# Reading a minibinder's interface with creatinine amidohydrolase

The binder covers a largely hydrophobic surface of creatinine amidohydrolase from Bacteroidaceae, made up of a β-strand and the helices and loops around it. The starting design, a 63-residue minibinder, pairs its third strand with that target strand and lays its helix alongside. All structures and binding effects here are computed predictions, not measurements.

Target sequence: MVLPYITAGSQNPGQRGLDFCIHYRYETQKAILSDIVASLYAQGYRKMVIINGHGGNTFKSMIRDLSLDYPDFLIASSEWFAFVPAKEYFDEPGDHADELETSVMMHYHPELVNLDEAGNGDYKKFTSQMLNEKVAWIPRNWQKVSQDTGIGNPKKASARKGKKYAEAVVAKYALLFEELVHKELY

Starting binder: MRKYRVVVLDYDDDGEAEEEVFEIDDDDDNLYERMKEVIDFFLSFPFRSGGSSSYLIIVFPKD

Predicted starting complex, target first:
Amino acid sequence: MVLPYITAGSQNPGQRGLDFCIHYRYETQKAILSDIVASLYAQGYRKMVIINGHGGNTFKSMIRDLSLDYPDFLIASSEWFAFVPAKEYFDEPGDHADELETSVMMHYHPELVNLDEAGNGDYKKFTSQMLNEKVAWIPRNWQKVSQDTGIGNPKKASARKGKKYAEAVVAKYALLFEELVHKELY
Amino acid sequence: MRKYRVVVLDYDDDGEAEEEVFEIDDDDDNLYERMKEVIDFFLSFPFRSGGSSSYLIIVFPKD
Repeated sequence: MVLPYITAGSQNPGQRGLDFCIHYRYETQKAILSDIVASLYAQGYRKMVIINGHGGNTFKSMIRDLSLDYPDFLIASSEWFAFVPAKEYFDEPGDHADELETSVMMHYHPELVNLDEAGNGDYKKFTSQMLNEKVAWIPRNWQKVSQDTGIGNPKKASARKGKKYAEAVVAKYALLFEELVHKELY
Repeated sequence: MRKYRVVVLDYDDDGEAEEEVFEIDDDDDNLYERMKEVIDFFLSFPFRSGGSSSYLIIVFPKD
């Protein structure tokens, strides 16, 4: 069974100034997930997968906490964009509004994509080399980042590449779901 | 043989929920195509990648 599509998630700090960009605090997101899990548990369900559409959402810490209360409830999280190697499908993969995401959108909704209005994927790097090398993580301020360097290029996007990538993602999920239905965890 | 009903609720401009139902058979060779339909539906949402922080929950059958 698939639950209603959930829009209550986290936004990057630089995007919170955009109209209708609604940020839900971590505590709110955890409360929503906790109520979902509690309801499903009371109904006798014991296994679920979260398919995350946005890298700013953080489910692993919530699942660890929920496992204290529900140790017999298998709760898995997955990011649809994270486990198929983007470099095998795209010329200039990047972080946001990049070739990968634009290509997938062009496959499903070509009418919603205008490449002439798309940025060229330029992002300002941190002045700290070690932050650019990901020795530590901070949230990016996209208002300050989106003008300097190519991290990805949405103008390289195509519906054909989006279709091939989406097919690879779907194949992995189909196999995962078969395994979770039919196999013991260990 | 189990049949999975994948029910997705989407809210339209009037706040009414629209239901999409996918029937999935766990023992047929069509599991890939049925899961493709679910994931295709999830990835096809007009605003999912345009600053959306959306996610989907798939619930497995009871034992």

Each mutant is built from the incumbent, the best design so far, and all mutations are in the binder.

## 1. L9T/M35L

If we swap in L9T/M35L, does the binder hold the target any differently?

Prediction: Not really, so the starting design remains the incumbent. Binder L9 rests against target P4, which threonine only grazes. In the helix, L35 meets target A174 and F177 as methionine did, suggesting that either hydrophobic side chain suits this patch.

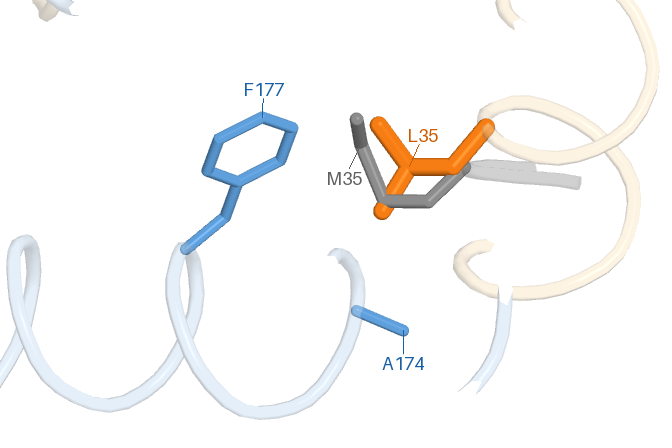
M35L beside target A174 and F177, with the old side chain gray, the new one orange and target residues blue. Here and below, any dashes link polar atoms that lie close in one sampled model; the text counts only contacts that most of the models share.

## 2. S53T/I57F

Up, down or flat: where is binding after S53T/I57F?

Prediction: Flat, and the incumbent stays. The larger F57 keeps the strand's hydrophobic contacts and adds target L33 and I50, while loop residue T53 loses target G9 and a hydrogen bond to Q11. These changes may cancel, or each may matter little.

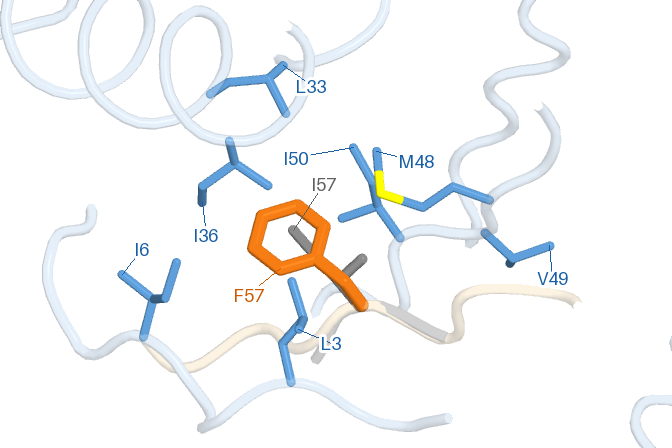
I57F among target L3, I6, L33, I36, M48 and I50.

## 3. I39V/V59A/P61K

Is I39V/V59A/P61K positive, negative or null for affinity?

Prediction: Most likely positive, and this mutant becomes the incumbent. Where proline had no lasting contact, binder K61 hydrogen-bonds to the backbone of target Q43 and lies against G44 and Y45. Binder V39 adds target F177, while the smaller A59 gives up packing against target M1 and L3. The lysine's reach is a plausible benefit, but no mutation is tested alone.

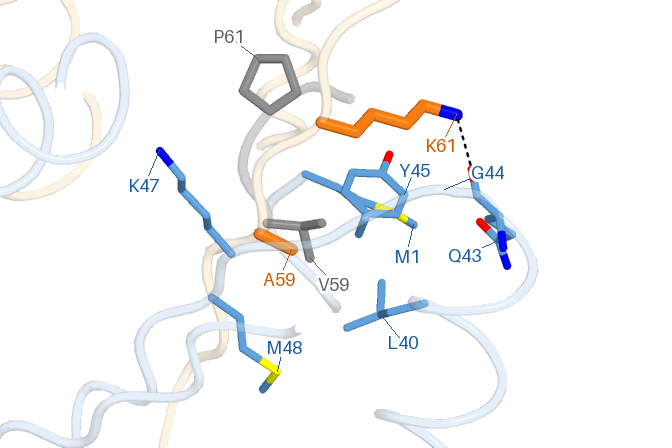
V59A/P61K near target L40, Q43, G44 and Y45.

## 4. L43I/Y55F

In which direction does L43I/Y55F push binding?

Prediction: It stays put, as does the incumbent. Binder I43 keeps target Y108 but trades W80 and V169 for Y173. Binder F55 loses a backbone hydrogen bond yet still covers target I6, I50 and F59, so that packing seems not to need tyrosine's hydroxyl.

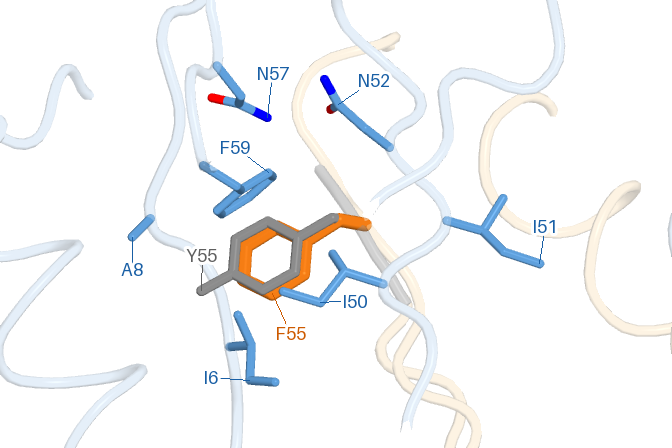
Y55F beside target I6, I50 and F59.

## 5. V7I

How does V7I affect the thermodynamic favorability of binding?

Prediction: It is essentially unaffected, and the mutation is dropped. Binder V7 touches target M1 and pairs its backbone with V2, whereas I7 meets target L40. One nonpolar neighbor appears to serve about as well as another.

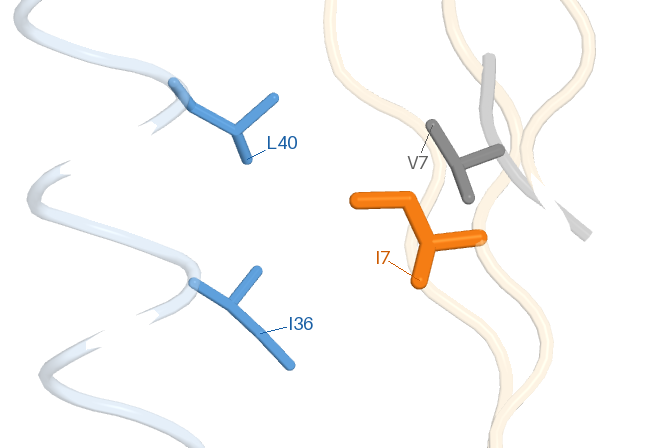
V7I near target I36 and L40, with the old binder overlaid on the new pose.

## 6. V39T/S53R

Frankly, is V39T/S53R bad news for binding?

Prediction: No, it is neutral news, and the incumbent stands. Binder T39, shaped like valine but more polar, keeps target V170 and Y173 and loses F177. Binder R53 gives up serine's hydrogen bonds to target S10 and Q11 and lies against G56, hinting that those bonds contribute little.

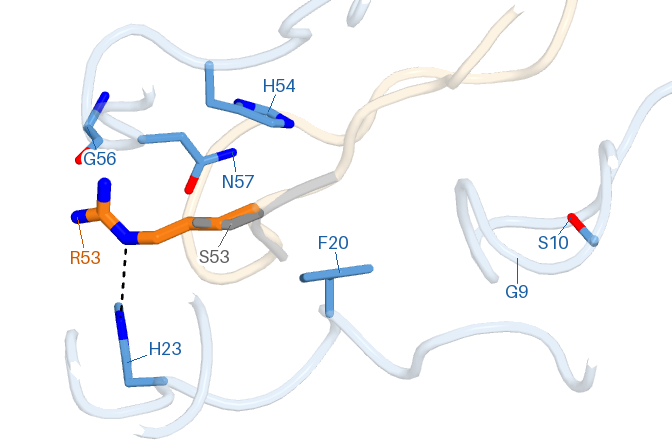
S53R near target G9, S10, H54 and G56.

## 7. R5A/Y55K

With R5A/Y55K swapped in, does the binder's grip change?

Prediction: Yes, it holds on better, making this the new incumbent. Binder A5 settles against target Y45, which arginine only brushed. Binder K55 keeps target F59 but loses I6 and I50. The pose also moves, bringing binder Y11, L56 and I57 against target I32, I51 and I50, respectively. That hydrophobic packing may explain the gain, though neither mutation can be credited separately.

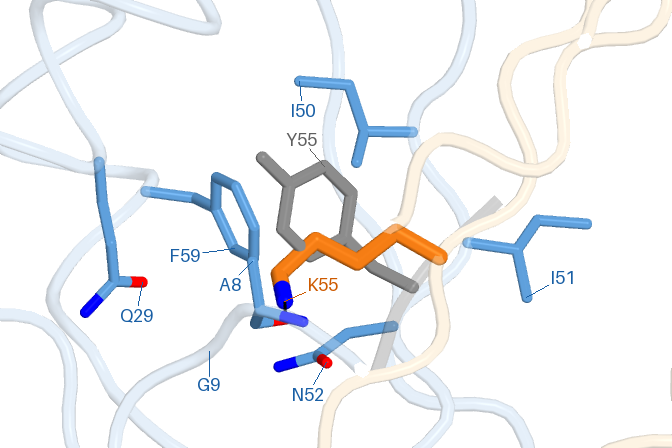
Y55K near target Q29, I50 and F59.

## 8. I57M

After I57M, is binding up, down or flat?

Prediction: Flat, so isoleucine stays. The flexible methionine retains target I36, M48 and I50 and reaches L33, while the pose shifts and binder Y11 leaves target I32. As with phenylalanine earlier, extending further into this hydrophobic patch brings no evident reward.

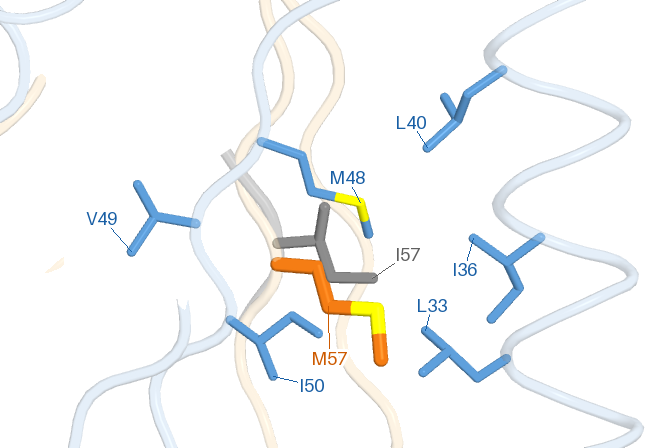
I57M among target L33, I36, M48 and I50.

## 9. Y4Q/L43F/I58G

How would you rate Y4Q/L43F/I58G for affinity: positive, negative or null?

Prediction: Strongly negative, most likely, and the mutant is discarded. In the incumbent, Y4 holds target V181, L43 sits against target W80 and Y108, and I58 pairs with target V49 while touching F177. The mutant cannot be placed reliably, so its contacts are unknown. Glycine could weaken the strand, phenylalanine could crowd its site, and glutamine removes an aromatic ring; any of these might contribute.

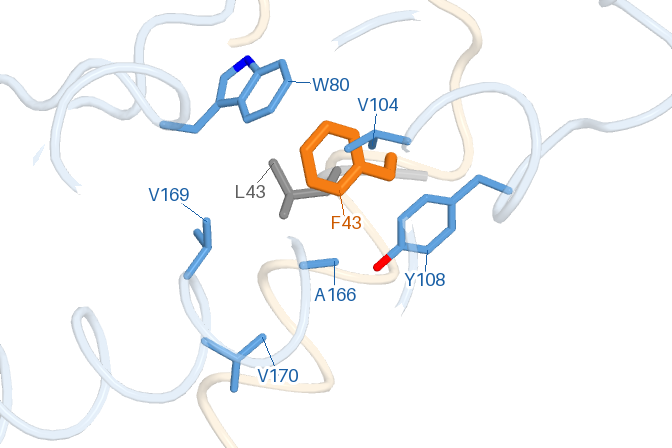
L43F with target W80, V104, Y108 and V170.

## 10. S52F/S53G

Which way does S52F/S53G move binding?

Prediction: Neither way, and the incumbent is retained. In a shifted pose, binder position 52 exchanges target H54 for C21, and G53 only skims target A8 and Q11. Binder Y11 loses target I32, possibly offsetting whatever the new ring offers.

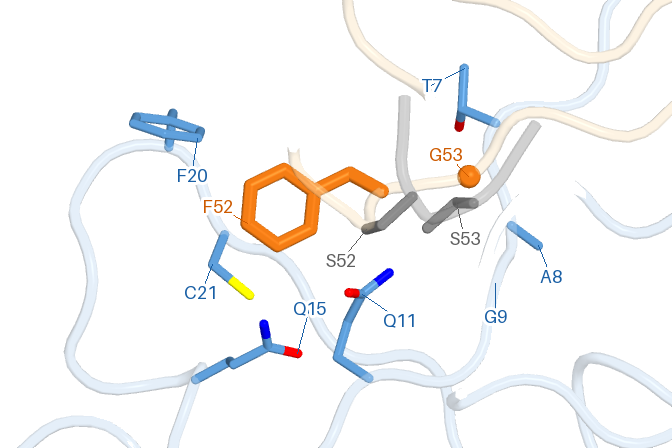
S52F/S53G near target A8, Q11, F20 and C21.

## 11. S44Q/S53T

What happens to the thermodynamic favorability of binding with S44Q/S53T?

Prediction: It is about the same, so neither mutation is kept. Binder Q44 preserves serine's contact with target Y108 and its bond to H109, which uses the binder's backbone and so needs no particular side chain. Binder T53 gains target A8 and G9 without apparent benefit.

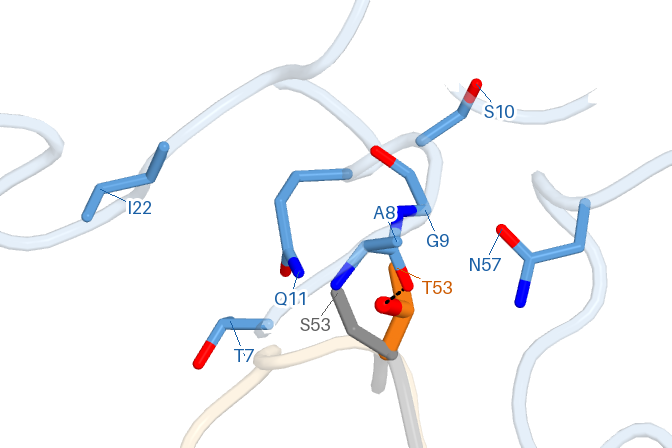
S53T beside target A8, G9 and Q11.

## 12. D26A/S52F

Plainly put, does D26A/S52F spell trouble for binding?

Prediction: No, binding rises, and this mutant takes over as incumbent. Binder position 26 has no stable contact before or after, and F52 only brushes target H54 and residues A8 to Q11, so local contacts do not explain the result. The pose changes, however: binder L9 meets target I32, and binder E23 and D28 hydrogen-bond to target Y45 and H182, respectively. The benefit may be indirect.

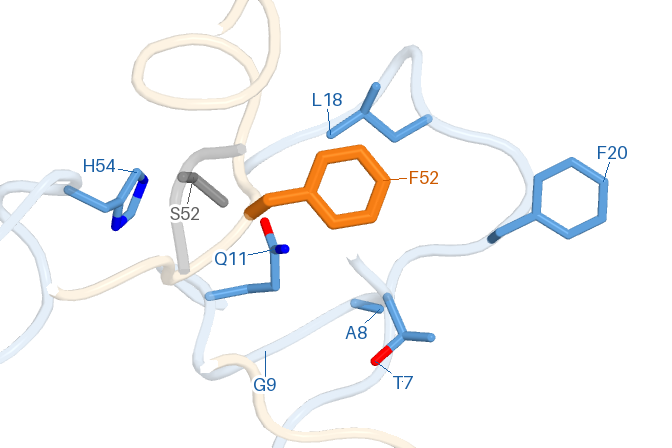
S52F near target A8, G9, Q11 and H54.

## 13. R2M/V38I/D40E

Does swapping in R2M/V38I/D40E alter the hold on the target?

Prediction: Yes, the hold weakens, and the incumbent stays. Binder M2 still touches target V181, and position 38 remains peripheral. The longer E40 keeps its hydrogen bond to target Y108 but loses V170. As the pose shifts, binder Y4, L9 and Y11 lose packing against target V181, I32 and Y24, respectively, which could account for the decline.

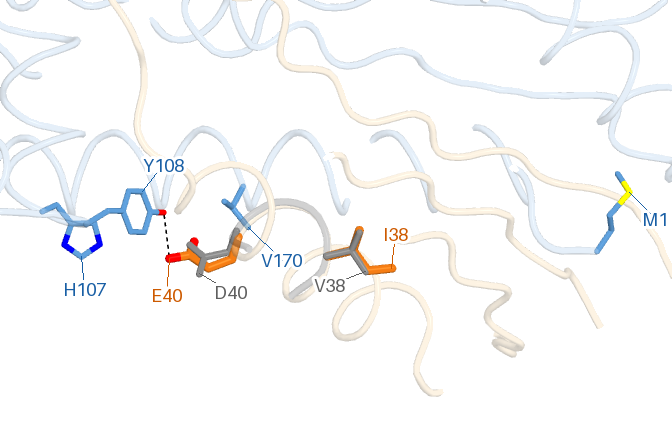
V38I/D40E with target M1, Y108 and V170.

## 14. F47I

Up, down or flat: what does binding do after F47I?

Prediction: It stays flat, and phenylalanine is retained. Binder F47 has no persistent partner in this pose, and isoleucine barely reaches target M105. Exchanging hydrophobic side chains seems to matter little where neither is well engaged.

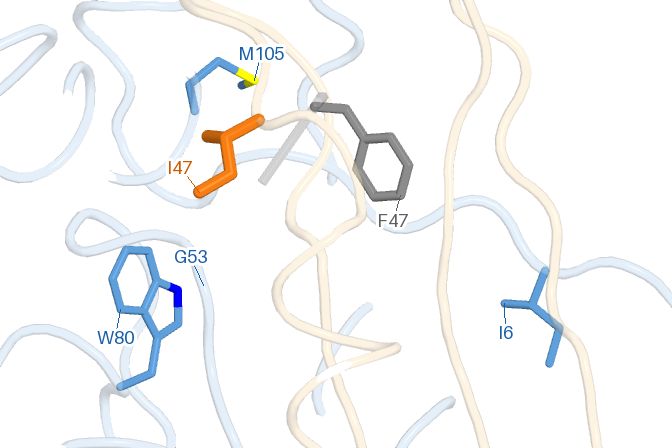
F47I near target W80 and M105.

## 15. Y32M/D40N

For affinity, does Y32M/D40N count as positive, negative or null?

Prediction: Probably negative, so the mutant is set aside. Binder M32 keeps tyrosine's partners, target A174, L175 and E178. The uncharged N40 still hydrogen-bonds to target Y108 but no longer packs against it. The pose moves, costing binder L9, Y11 and E23 contacts. Losing the ring, the charge or both may be responsible.

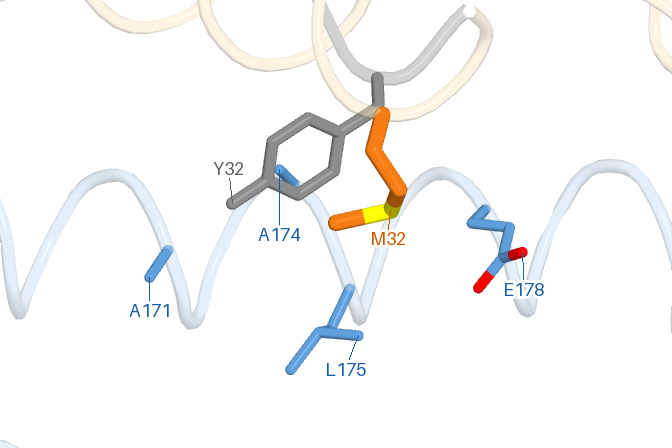
Y32M against target A174, L175 and E178.

## 16. D28N/F60K

In which direction does D28N/F60K send binding?

Prediction: Downward, leaving the incumbent in place. Binder K60 maintains backbone pairing with target R46 and K47 but loses packing against K47, F177 and L180. A charged side chain probably suits this mostly nonpolar site poorly. Binder N28 also loses the hydrogen bond to target H182, so the cost may be shared.

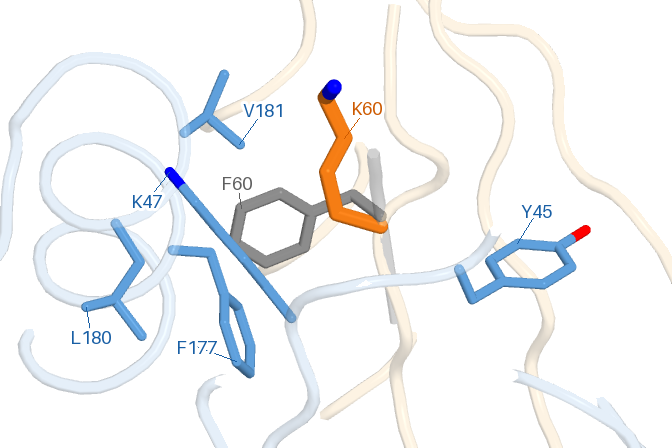
F60K among target K47, F177, L180 and V181.

## 17. P46L

How does the thermodynamic favorability of binding respond to P46L?

Prediction: It goes up, and the mutant becomes the incumbent. Proline touched target H109 and L112, whereas leucine meets G53 and W80 in a shifted pose. Binder S44 gains a hydrogen bond to target H109, and binder R48 forms a salt bridge with target E111. Leucine offers more hydrophobic reach and restores a backbone NH, which may help this end of the helix settle.

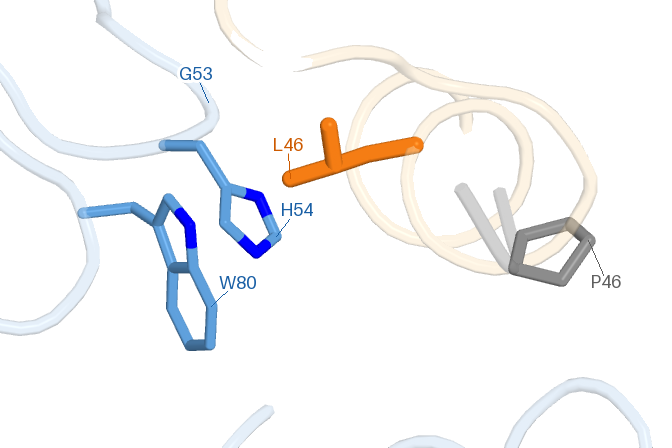
P46L near target G53, H54 and W80, with the old binder overlaid on the new pose.

## What this target wants

The best design is mutant 17, which carries R5A/D26A/I39V/P46L/S52F/Y55K/V59A/P61K and is predicted to bind far better than the start.

Final binder: MRKYAVVVLDYDDDGEAEEEVFEIDADDDNLYERMKEVVDFFLSFLFRSGGFSSKLIIAFKKD

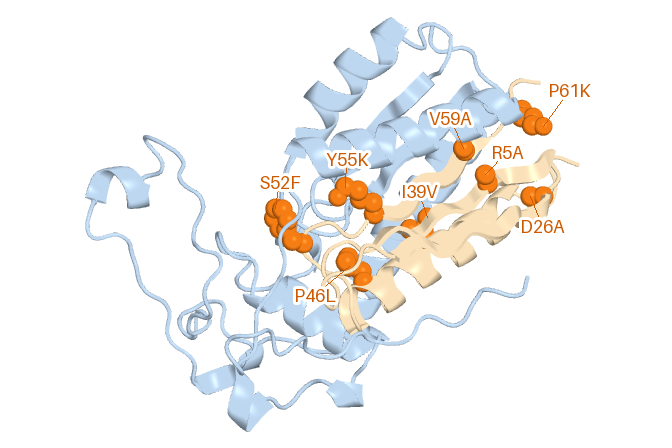
The whole final complex, with the target pale blue, the binder pale orange and side chains changed from the start as orange spheres.

The predictions favor a binder strand whose L56, I58 and F60 pair with the target backbone from R46 to I51 and present hydrophobic side chains. Binder I58 and the aromatic F60 both meet target F177. On the strand's other face, position 57 accepts several hydrophobic residues and alanine suffices at 59, while K61 just beyond reaches the backbone of target Q43.

Along the binder helix, they favor nonpolar packing from Y32, M35 and V39 against the target helix spanning V170 to E178, and from L43 and L46 against target W80. Polar partners border this core: binder D40, S44 and R48 meet target Y108, H109 and E111, respectively. Of the retained mutations, only P46L shows its predicted benefit in isolation.

The predictions argue against combinations that put glycine at binder position 58, place a charge at 60, remove the tyrosines at 4 or 32, or replace D40, although each of these came with other mutations. Added contacts alone, especially at binder positions 53 and 57, are no assurance of better predicted binding.